Fitting a minibinder to an epimerase/dehydratase domain

How does a small protein hold a surface that offers backbone hydrogen bonds, hydrophobic helical faces and scattered charges all at once? That was the problem posed by this site on an NAD-dependent epimerase/dehydratase domain-containing protein from Acetobacteraceae. All structures and binding effects here came from evaluating computer-generated models, and none was measured.

The target sequence was: MPDDRYRIRASVMRLPQVHDRAKQGLITPLIETFRQNGTCAYVGDGSNLWPAAHVLDVARLYRLAIEKGATGAAWHAVAEEGVAMRDIVETLGRRLDLPVRPITPDEAAAFFGRLAMFAGFDMRASSALTRQALGWEAVGPGLITDLEQLEVGD

The 70-residue starting binder was: MKEIFVIIPESFGFFKLKPKKKIEIIDENLVRLPNGNPALVFTKEDKKKITLKELEKLIKKISDFYEKSL

Co-folded model of the target and the binder:
Amino acid sequence: MPDDRYRIRASVMRLPQVHDRAKQGLITPLIETFRQNGTCAYVGDGSNLWPAAHVLDVARLYRLAIEKGATGAAWHAVAEEGVAMRDIVETLGRRLDLPVRPITPDEAAAFFGRLAMFAGFDMRASSALTRQALGWEAVGPGLITDLEQLEVGD
Amino acid sequence: MKEIFVIIPESFGFFKLKPKKKIEIIDENLVRLPNGNPALVFTKEDKKKITLKELEKLIKKISDFYEKSL
Repeated sequence: MPDDRYRIRASVMRLPQVHDRAKQGLITPLIETFRQNGTCAYVGDGSNLWPAAHVLDVARLYRLAIEKGATGAAWHAVAEEGVAMRDIVETLGRRLDLPVRPITPDEAAAFFGRLAMFAGFDMRASSALTRQALGWEAVGPGLITDLEQLEVGD
Repeated sequence: MKEIFVIIPESFGFFKLKPKKKIEIIDENLVRLPNGNPALVFTKEDKKKITLKELEKLIKKISDFYEKSL
């Protein structure tokens, strides 16, 4: 039961691949799939786009959204509107020292398992309205930069 | 009148469910909605004291929820 002494201001934060050098959203389980299979793969020509933002850029957007306090807003935490899957996968191939190959959409279910529903999909997204409304600027490293420096652990 | 600020993370195009059950408290500024999704909750006083480092930690906890859901 809401107390009549409270006013709730709710908004939505739509998240892309939120990344640092350790984890990168859906790419993190893709990396595990590539290691298990001994091969990196992209679907078709890998032109499908995945949006991305560095975790500290996302943190600054949360802070701006909290300060704004708008009700019913949807904020898009997108620093890079779309990074090509082929670029992601080829970067991982170099970083992980694994071969890279294209696969067909028919092969995706066997290769990716549950991740097949994402691997070939174009998920491009825009933050233009969010940047305009909140004055948000993304200044952190890009997704490819973090993947080039991916922490592989021992 | 006290104001409560709620920010609900969503993946683009995924996990859009309507709440039907009670909210569970995970941490000081982090709850789990009945549909299983995390949400950030702040008072007016929290706005003055929350740091970027704390927000980074909360964001990483949210990422962990999504990773475990796969």

The binder's first strand paired with the target strand running from Tyr6 to Leu15, while its second helix lay against the target helix bearing Val55, Ala59 and Tyr62. Each mutant was compared with the parent sequence, meaning the best design up to that point.

For the E3Y, F14I, L40M and L52Q mutant, predicted affinity held steady. On the binder's first strand, Tyr3 gave up the glutamate's salt bridges to target Arg7 and Arg9. Binder Ile14 only grazed the target, Met40 still met target Tyr62, and Gln52 stopped packing against target Arg63. New hydrogen bonds between that arginine and the binder backbone may have compensated. The parent sequence stayed.

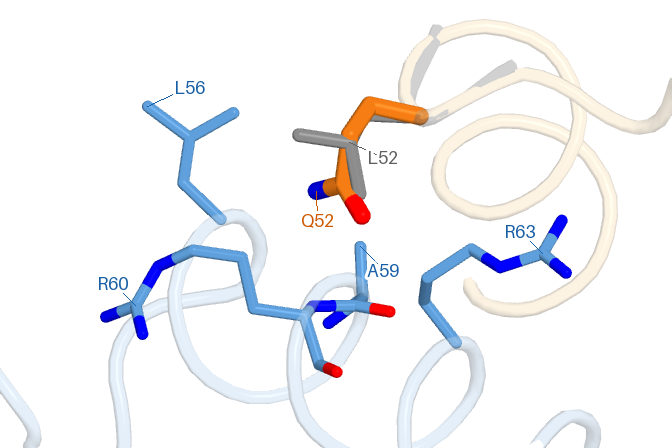
L52Q beside target Ala59, Arg60 and Arg63, with the old side chain gray, the new one orange and target residues blue. Only one of the repeated predictions is pictured each time, with dashes for its possible hydrogen bonds; the discussion ignores those that don't recur across predictions.

Next came I4L, F12I, F14L and K16H, which appeared to leave modeled binding unaffected and were not kept. Binder Leu4 added contact with target Ile8. In the binder loop, Ile12 traded target His76, Val78 and Ala125 for Pro51 and a backbone hydrogen bond to Leu15. Binder Leu14 lost target Met123, and position 16 remained unengaged.

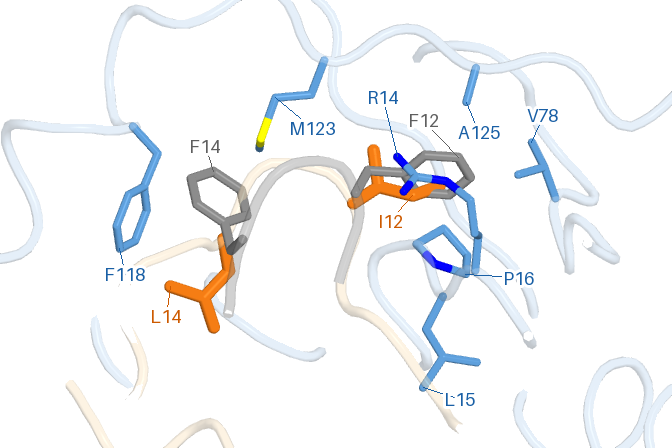
F12I and F14L near target Arg14, Leu15, Pro16 and Phe118.

The predicted effect of F12L, K16H, L55F and E67R was weaker binding, so they were dropped. Binder Leu12 covered less of the target than phenylalanine had, His16 made no lasting contact, and Phe55 additionally reached target Ile66. Binder Arg67 turned a salt bridge with target Lys23 into a meeting of positive charges. Lost packing or repulsion could each have contributed.

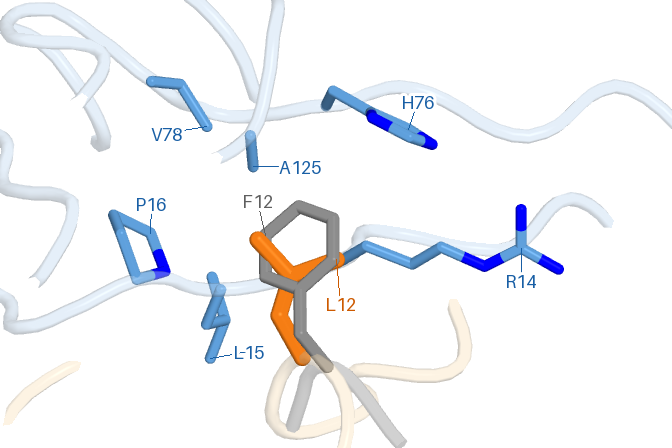
F12L near target Arg14, Leu15, His76 and Val78.

With E10P, computed affinity held steady and the parent sequence remained. Binder Glu10 had formed a salt bridge with target Arg14 and backbone hydrogen bonds with Met13 and Leu15. Proline, which lacks an amide hydrogen, lost these but packed against target Leu15 and Pro16, perhaps offsetting the cost.

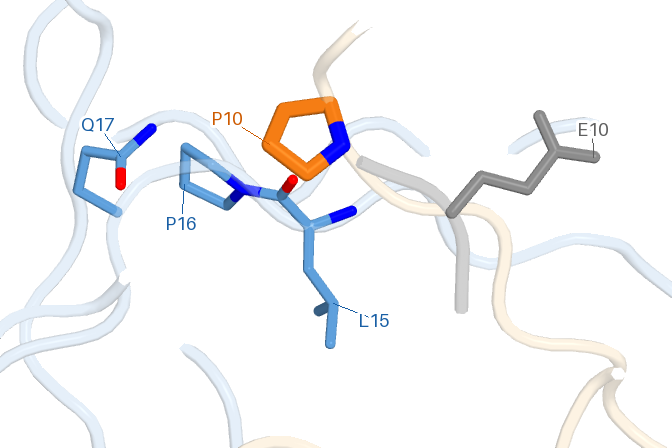
E10P near target Leu15, Pro16 and Gln17, with the old binder overlaid on the new pose.

Then E10K was modeled, and it appeared to enhance binding. Binder Lys10 preserved the backbone pairing and the contact with target Val12, and lay against Arg14 without a salt bridge. Long side chains can pack through their methylene groups, but the contacts did not explain why this beat an opposite charge. This mutant became the parent sequence.

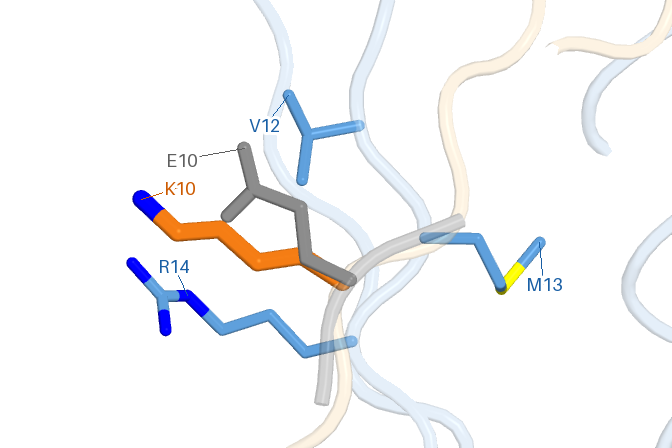
E10K beside target Val12, Met13 and Arg14.

With K60R and E67D, binding was expected to get neither stronger nor weaker. Both mutations conserved charge on the binder's second helix, and the respective salt bridges to target Asp20 and Lys23 survived. Neither was carried forward.

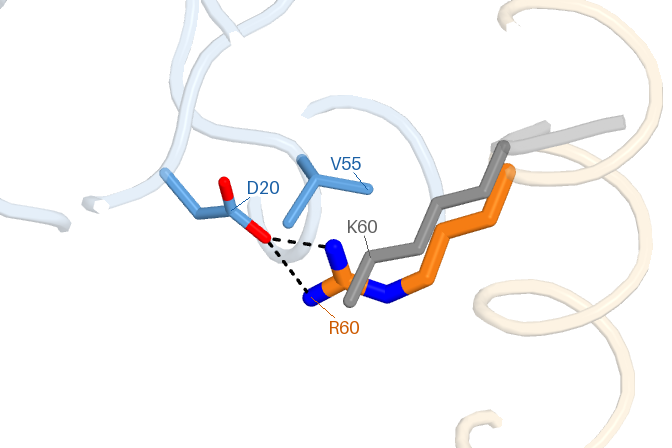
K60R beside target Asp20 and Val55.

For I8V, predicted affinity was about level, and isoleucine stayed. This binder strand position held target Ser11 and Met13 through backbone hydrogen bonds, which valine, also a β-branched residue suited to strands, made too.

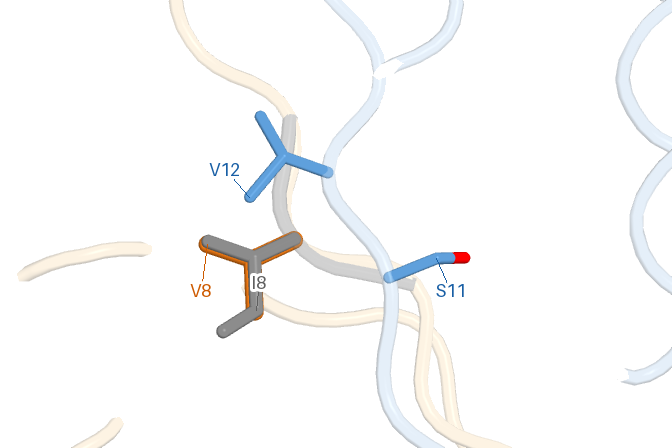
I8V beside target Ser11 and Val12.

When E56N was modeled, binding appeared essentially unaffected, and the mutant was set aside. Binder Glu56 had sat near the like charge of target Asp20. Asparagine removed that pairing and kept contact with target Leu56 but lost Val55, so either the effects cancelled or both were small.

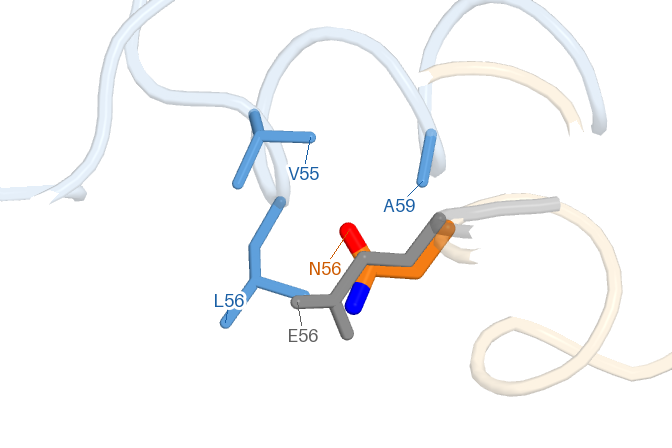
E56N near target Val55, Leu56 and Ala59.

The predicted effect of I4L with E67M was stronger binding. Binder Leu4 retained its strand pairing and its contact with target Tyr6, while nearby binder Val6 gained target Ile8. Binder Met67 exchanged the salt bridge to target Lys23 for packing against Gly25, Leu26 and Pro29. Covering that nonpolar patch plausibly helped, although neither mutation was tested alone. Both entered the parent sequence.

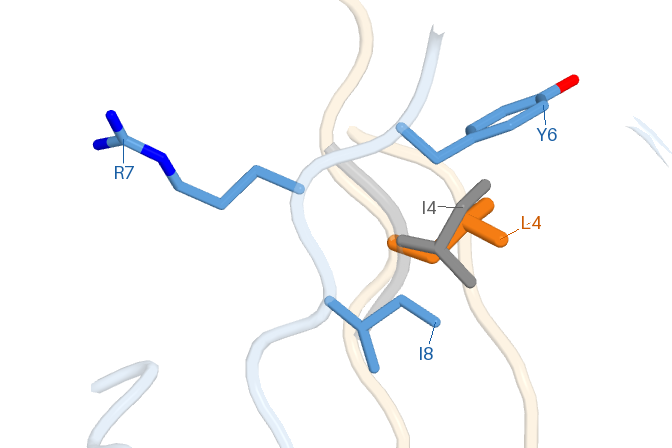
I4L beside target Tyr6, Arg7 and Ile8.

For K2Q, F12I, F14L and L70F, predicted affinity declined, and the mutant was discarded. Binder Gln2 lost a backbone hydrogen bond to target Arg5, Ile12 again had a smaller footprint, and Leu14 had no stable contact. At the binder's tail, Phe70 gained target Leu115 but left Leu26 and Pro29, and binder Met67 also lost Leu26. Uncovering this patch may have been costly.

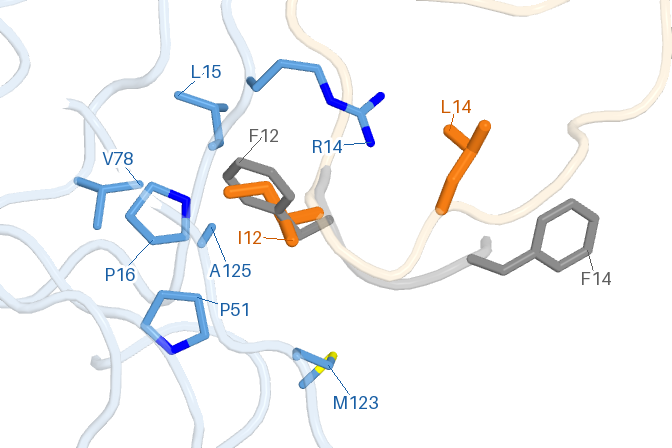
F12I and F14L near target Arg14, Leu15, Pro16 and Pro51.

When L40M and K60R were modeled together, binding appeared unchanged. Binder Met40 packed against target Tyr62 as leucine had, and Arg60 reproduced lysine's contacts with target Asp20 and Val55. The parent sequence was retained.

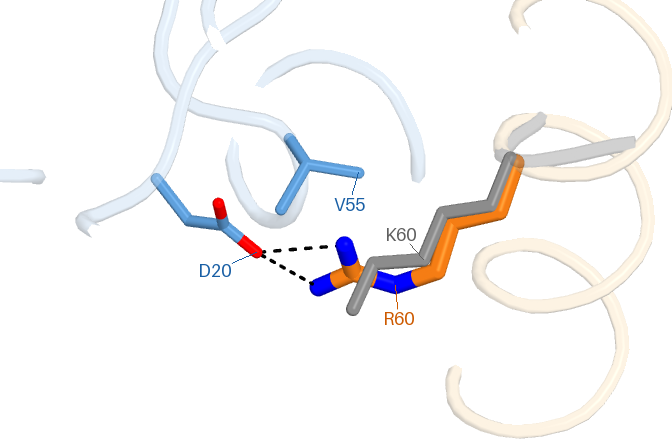
K60R next to target Asp20 and Val55.

The computed effect of L52W was far weaker binding, and leucine was kept. On the binder's second helix, tryptophan touched the same target residues, Ala59, Arg60 and Arg63, so the contacts alone did not explain the drop. Perhaps the bulky indole fitted poorly between the helices, where the smaller glutamine had been tolerated alongside other mutations.

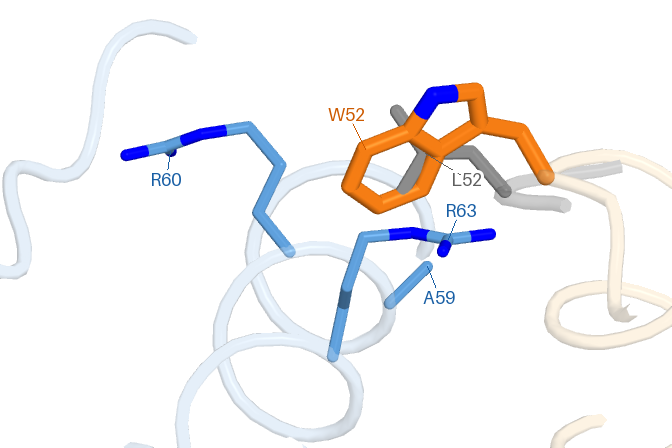
L52W against target Ala59, Arg60 and Arg63.

For V6Q, K47R, E56R and M67H, computed affinity fell, and none was adopted. Binder Gln6 kept valine's contacts, and Arg47 hydrogen-bonded to the backbone of target Ile66 and Glu67. Binder Arg56 gained a salt bridge to target Asp20, but binder Lys60 lost its own and sat near target Lys23. Binder His67 retained only Pro29 of the target's nonpolar patch. One new salt bridge apparently could not cover the losses.

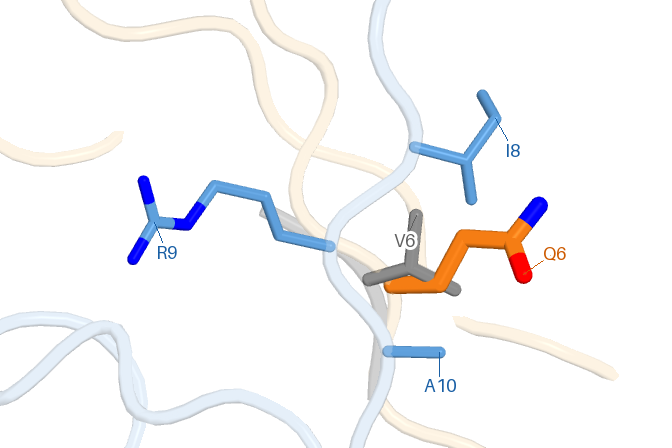
V6Q beside target Ile8, Arg9 and Ala10.

The I7Y and K10H pair appeared to impair modeled binding and was left behind. Binder Tyr7 kept isoleucine's packing against target Met13, Tyr62, Ala65 and Ile66, adding contact with Ser11 and a hydrogen bond to the Ala65 backbone. Binder His10 matched lysine's contacts. Crowding at position 7 was conceivable, but the contacts gave no clear cause.

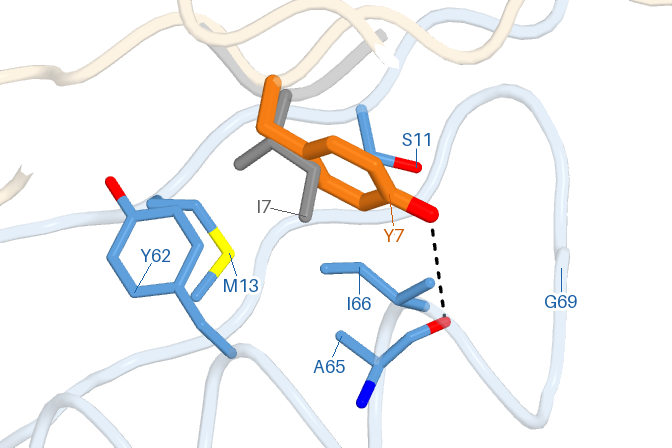
I7Y among target Met13, Tyr62, Ala65 and Ile66.

The predicted effect of I7S, F42W, L55M and L70Q was much weaker binding, so the parent sequence stood. Binder Ser7 hydrogen-bonded to target Tyr62 but abandoned the hydrophobic cluster, and Gln70 lost the tail's packing, making only a backbone hydrogen bond to target Arg114. Binder Trp42 still met target Ile66, while Met55 lost target Arg63. Stripping nonpolar contact from separate patches probably contributed.

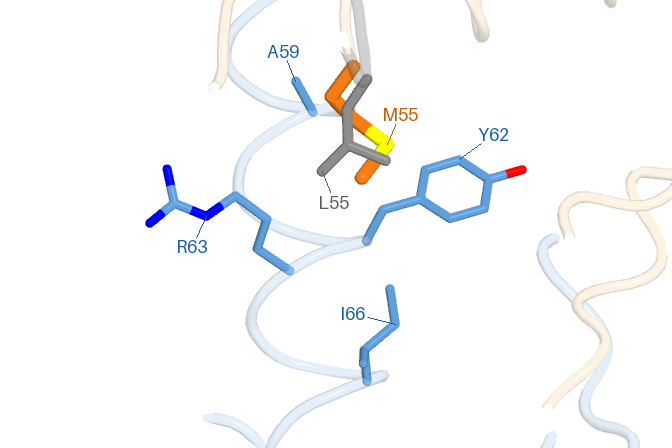
L55M near target Ala59, Tyr62, Arg63 and Ile66.

For P9S, F12I, G13A and S63N, predicted affinity improved. Binder Ser9 swapped proline's contact with target Leu15 for a hydrogen bond to Tyr62. Binder Ile12 gave up target His76 and Val78 but reached Pro51. Binder Ala13 packed against target Phe118 and Met123, which glycine had only brushed, and binder Phe15 joined it at Phe118. Binder Asn63 came lightly against target Val18. The gain could not be assigned to one mutation, and all four entered the parent sequence.

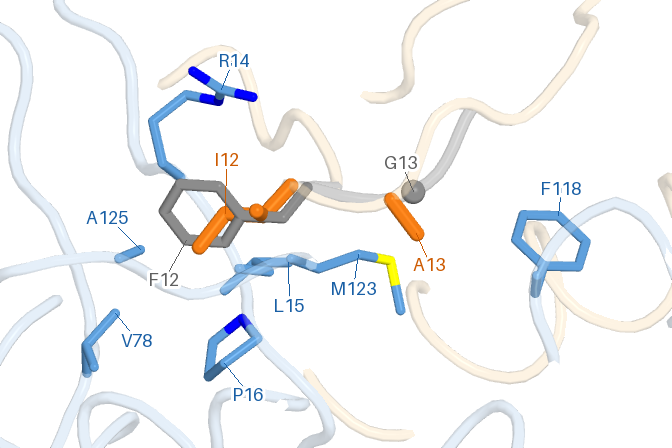
F12I and G13A near target Arg14, Leu15, Phe118 and Met123.

When A13I was modeled, it appeared to impair binding, so alanine stayed. The larger binder side chain kept target Phe118 and reached Gln17 and Leu26, but left Met123, and the hydrogen bond from binder Ser9 to target Tyr62 disappeared. The branched group may have displaced the loop and adjoining strand.

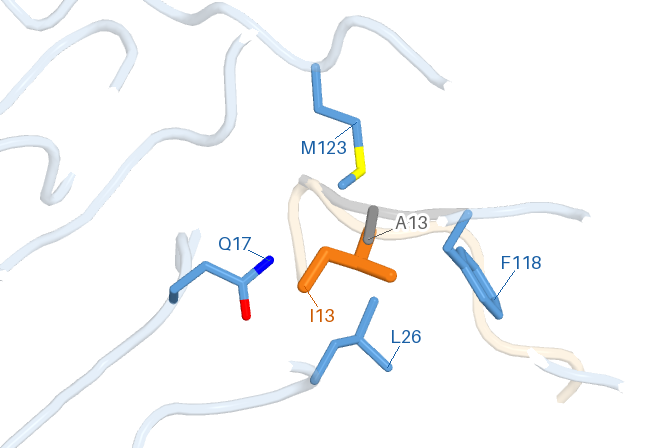
A13I among target Gln17, Leu26, Phe118 and Met123.

The expected effect of E56Q was neither a gain nor a loss in binding, and it was not kept. Binder Gln56 removed the like charge near target Asp20 while preserving contact with Val55 and Leu56. Together with the asparagine result, this suggested that the repulsion mattered little.

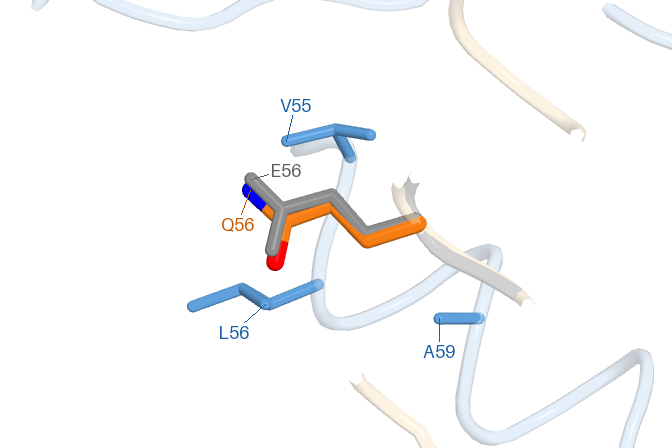
E56Q near target Val55, Leu56 and Ala59.

The best design overall carried I4L, P9S, E10K, F12I, G13A, S63N and E67M. It was predicted to bind far better than the starting binder, with a confidently modeled interface.

Its sequence was: MKELFVIISKSIAFFKLKPKKKIEIIDENLVRLPNGNPALVFTKEDKKKITLKELEKLIKKINDFYMKSL

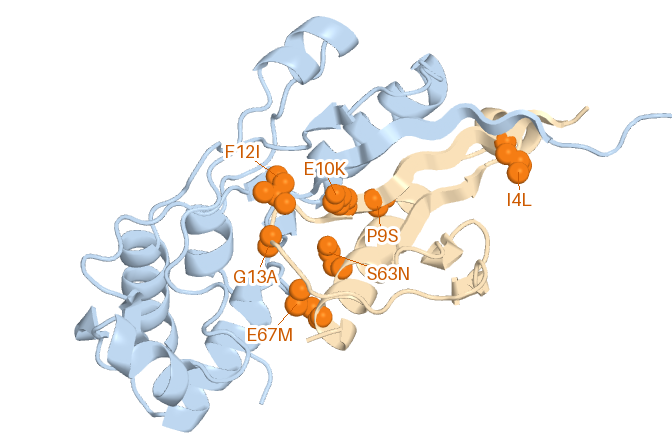
The final complex, with the target pale blue, the binder pale orange and the side chains that differ from the start as orange spheres.

So what did this target want? The predictions favored a binder strand paired along target Arg5 to Leu15, with lysine preferred to glutamate or proline at binder position 10. They favored aliphatic side chains at binder positions 7, 52, 55 and 59, against the target helix around Ala59 and Tyr62, and nonpolar ones at 67 and 70, covering target Leu26 and its neighbors. The best design also placed serine at binder position 9 to bond with target Tyr62, isoleucine at 12 against target Leu15 and Pro16, and a small alanine at 13 against target Phe118 and Met123. Binder Lys60 and Asp64 supplied salt bridges to target Asp20 and Lys23, while neutralizing binder position 56 brought no predicted benefit.

The clearest things to avoid, by these predictions, were tryptophan at binder position 52 and isoleucine at 13. Less certainly, because they came with other mutations, the models disfavored serine or tyrosine at 7, arginine or histidine at 67, and glutamine or phenylalanine at 70.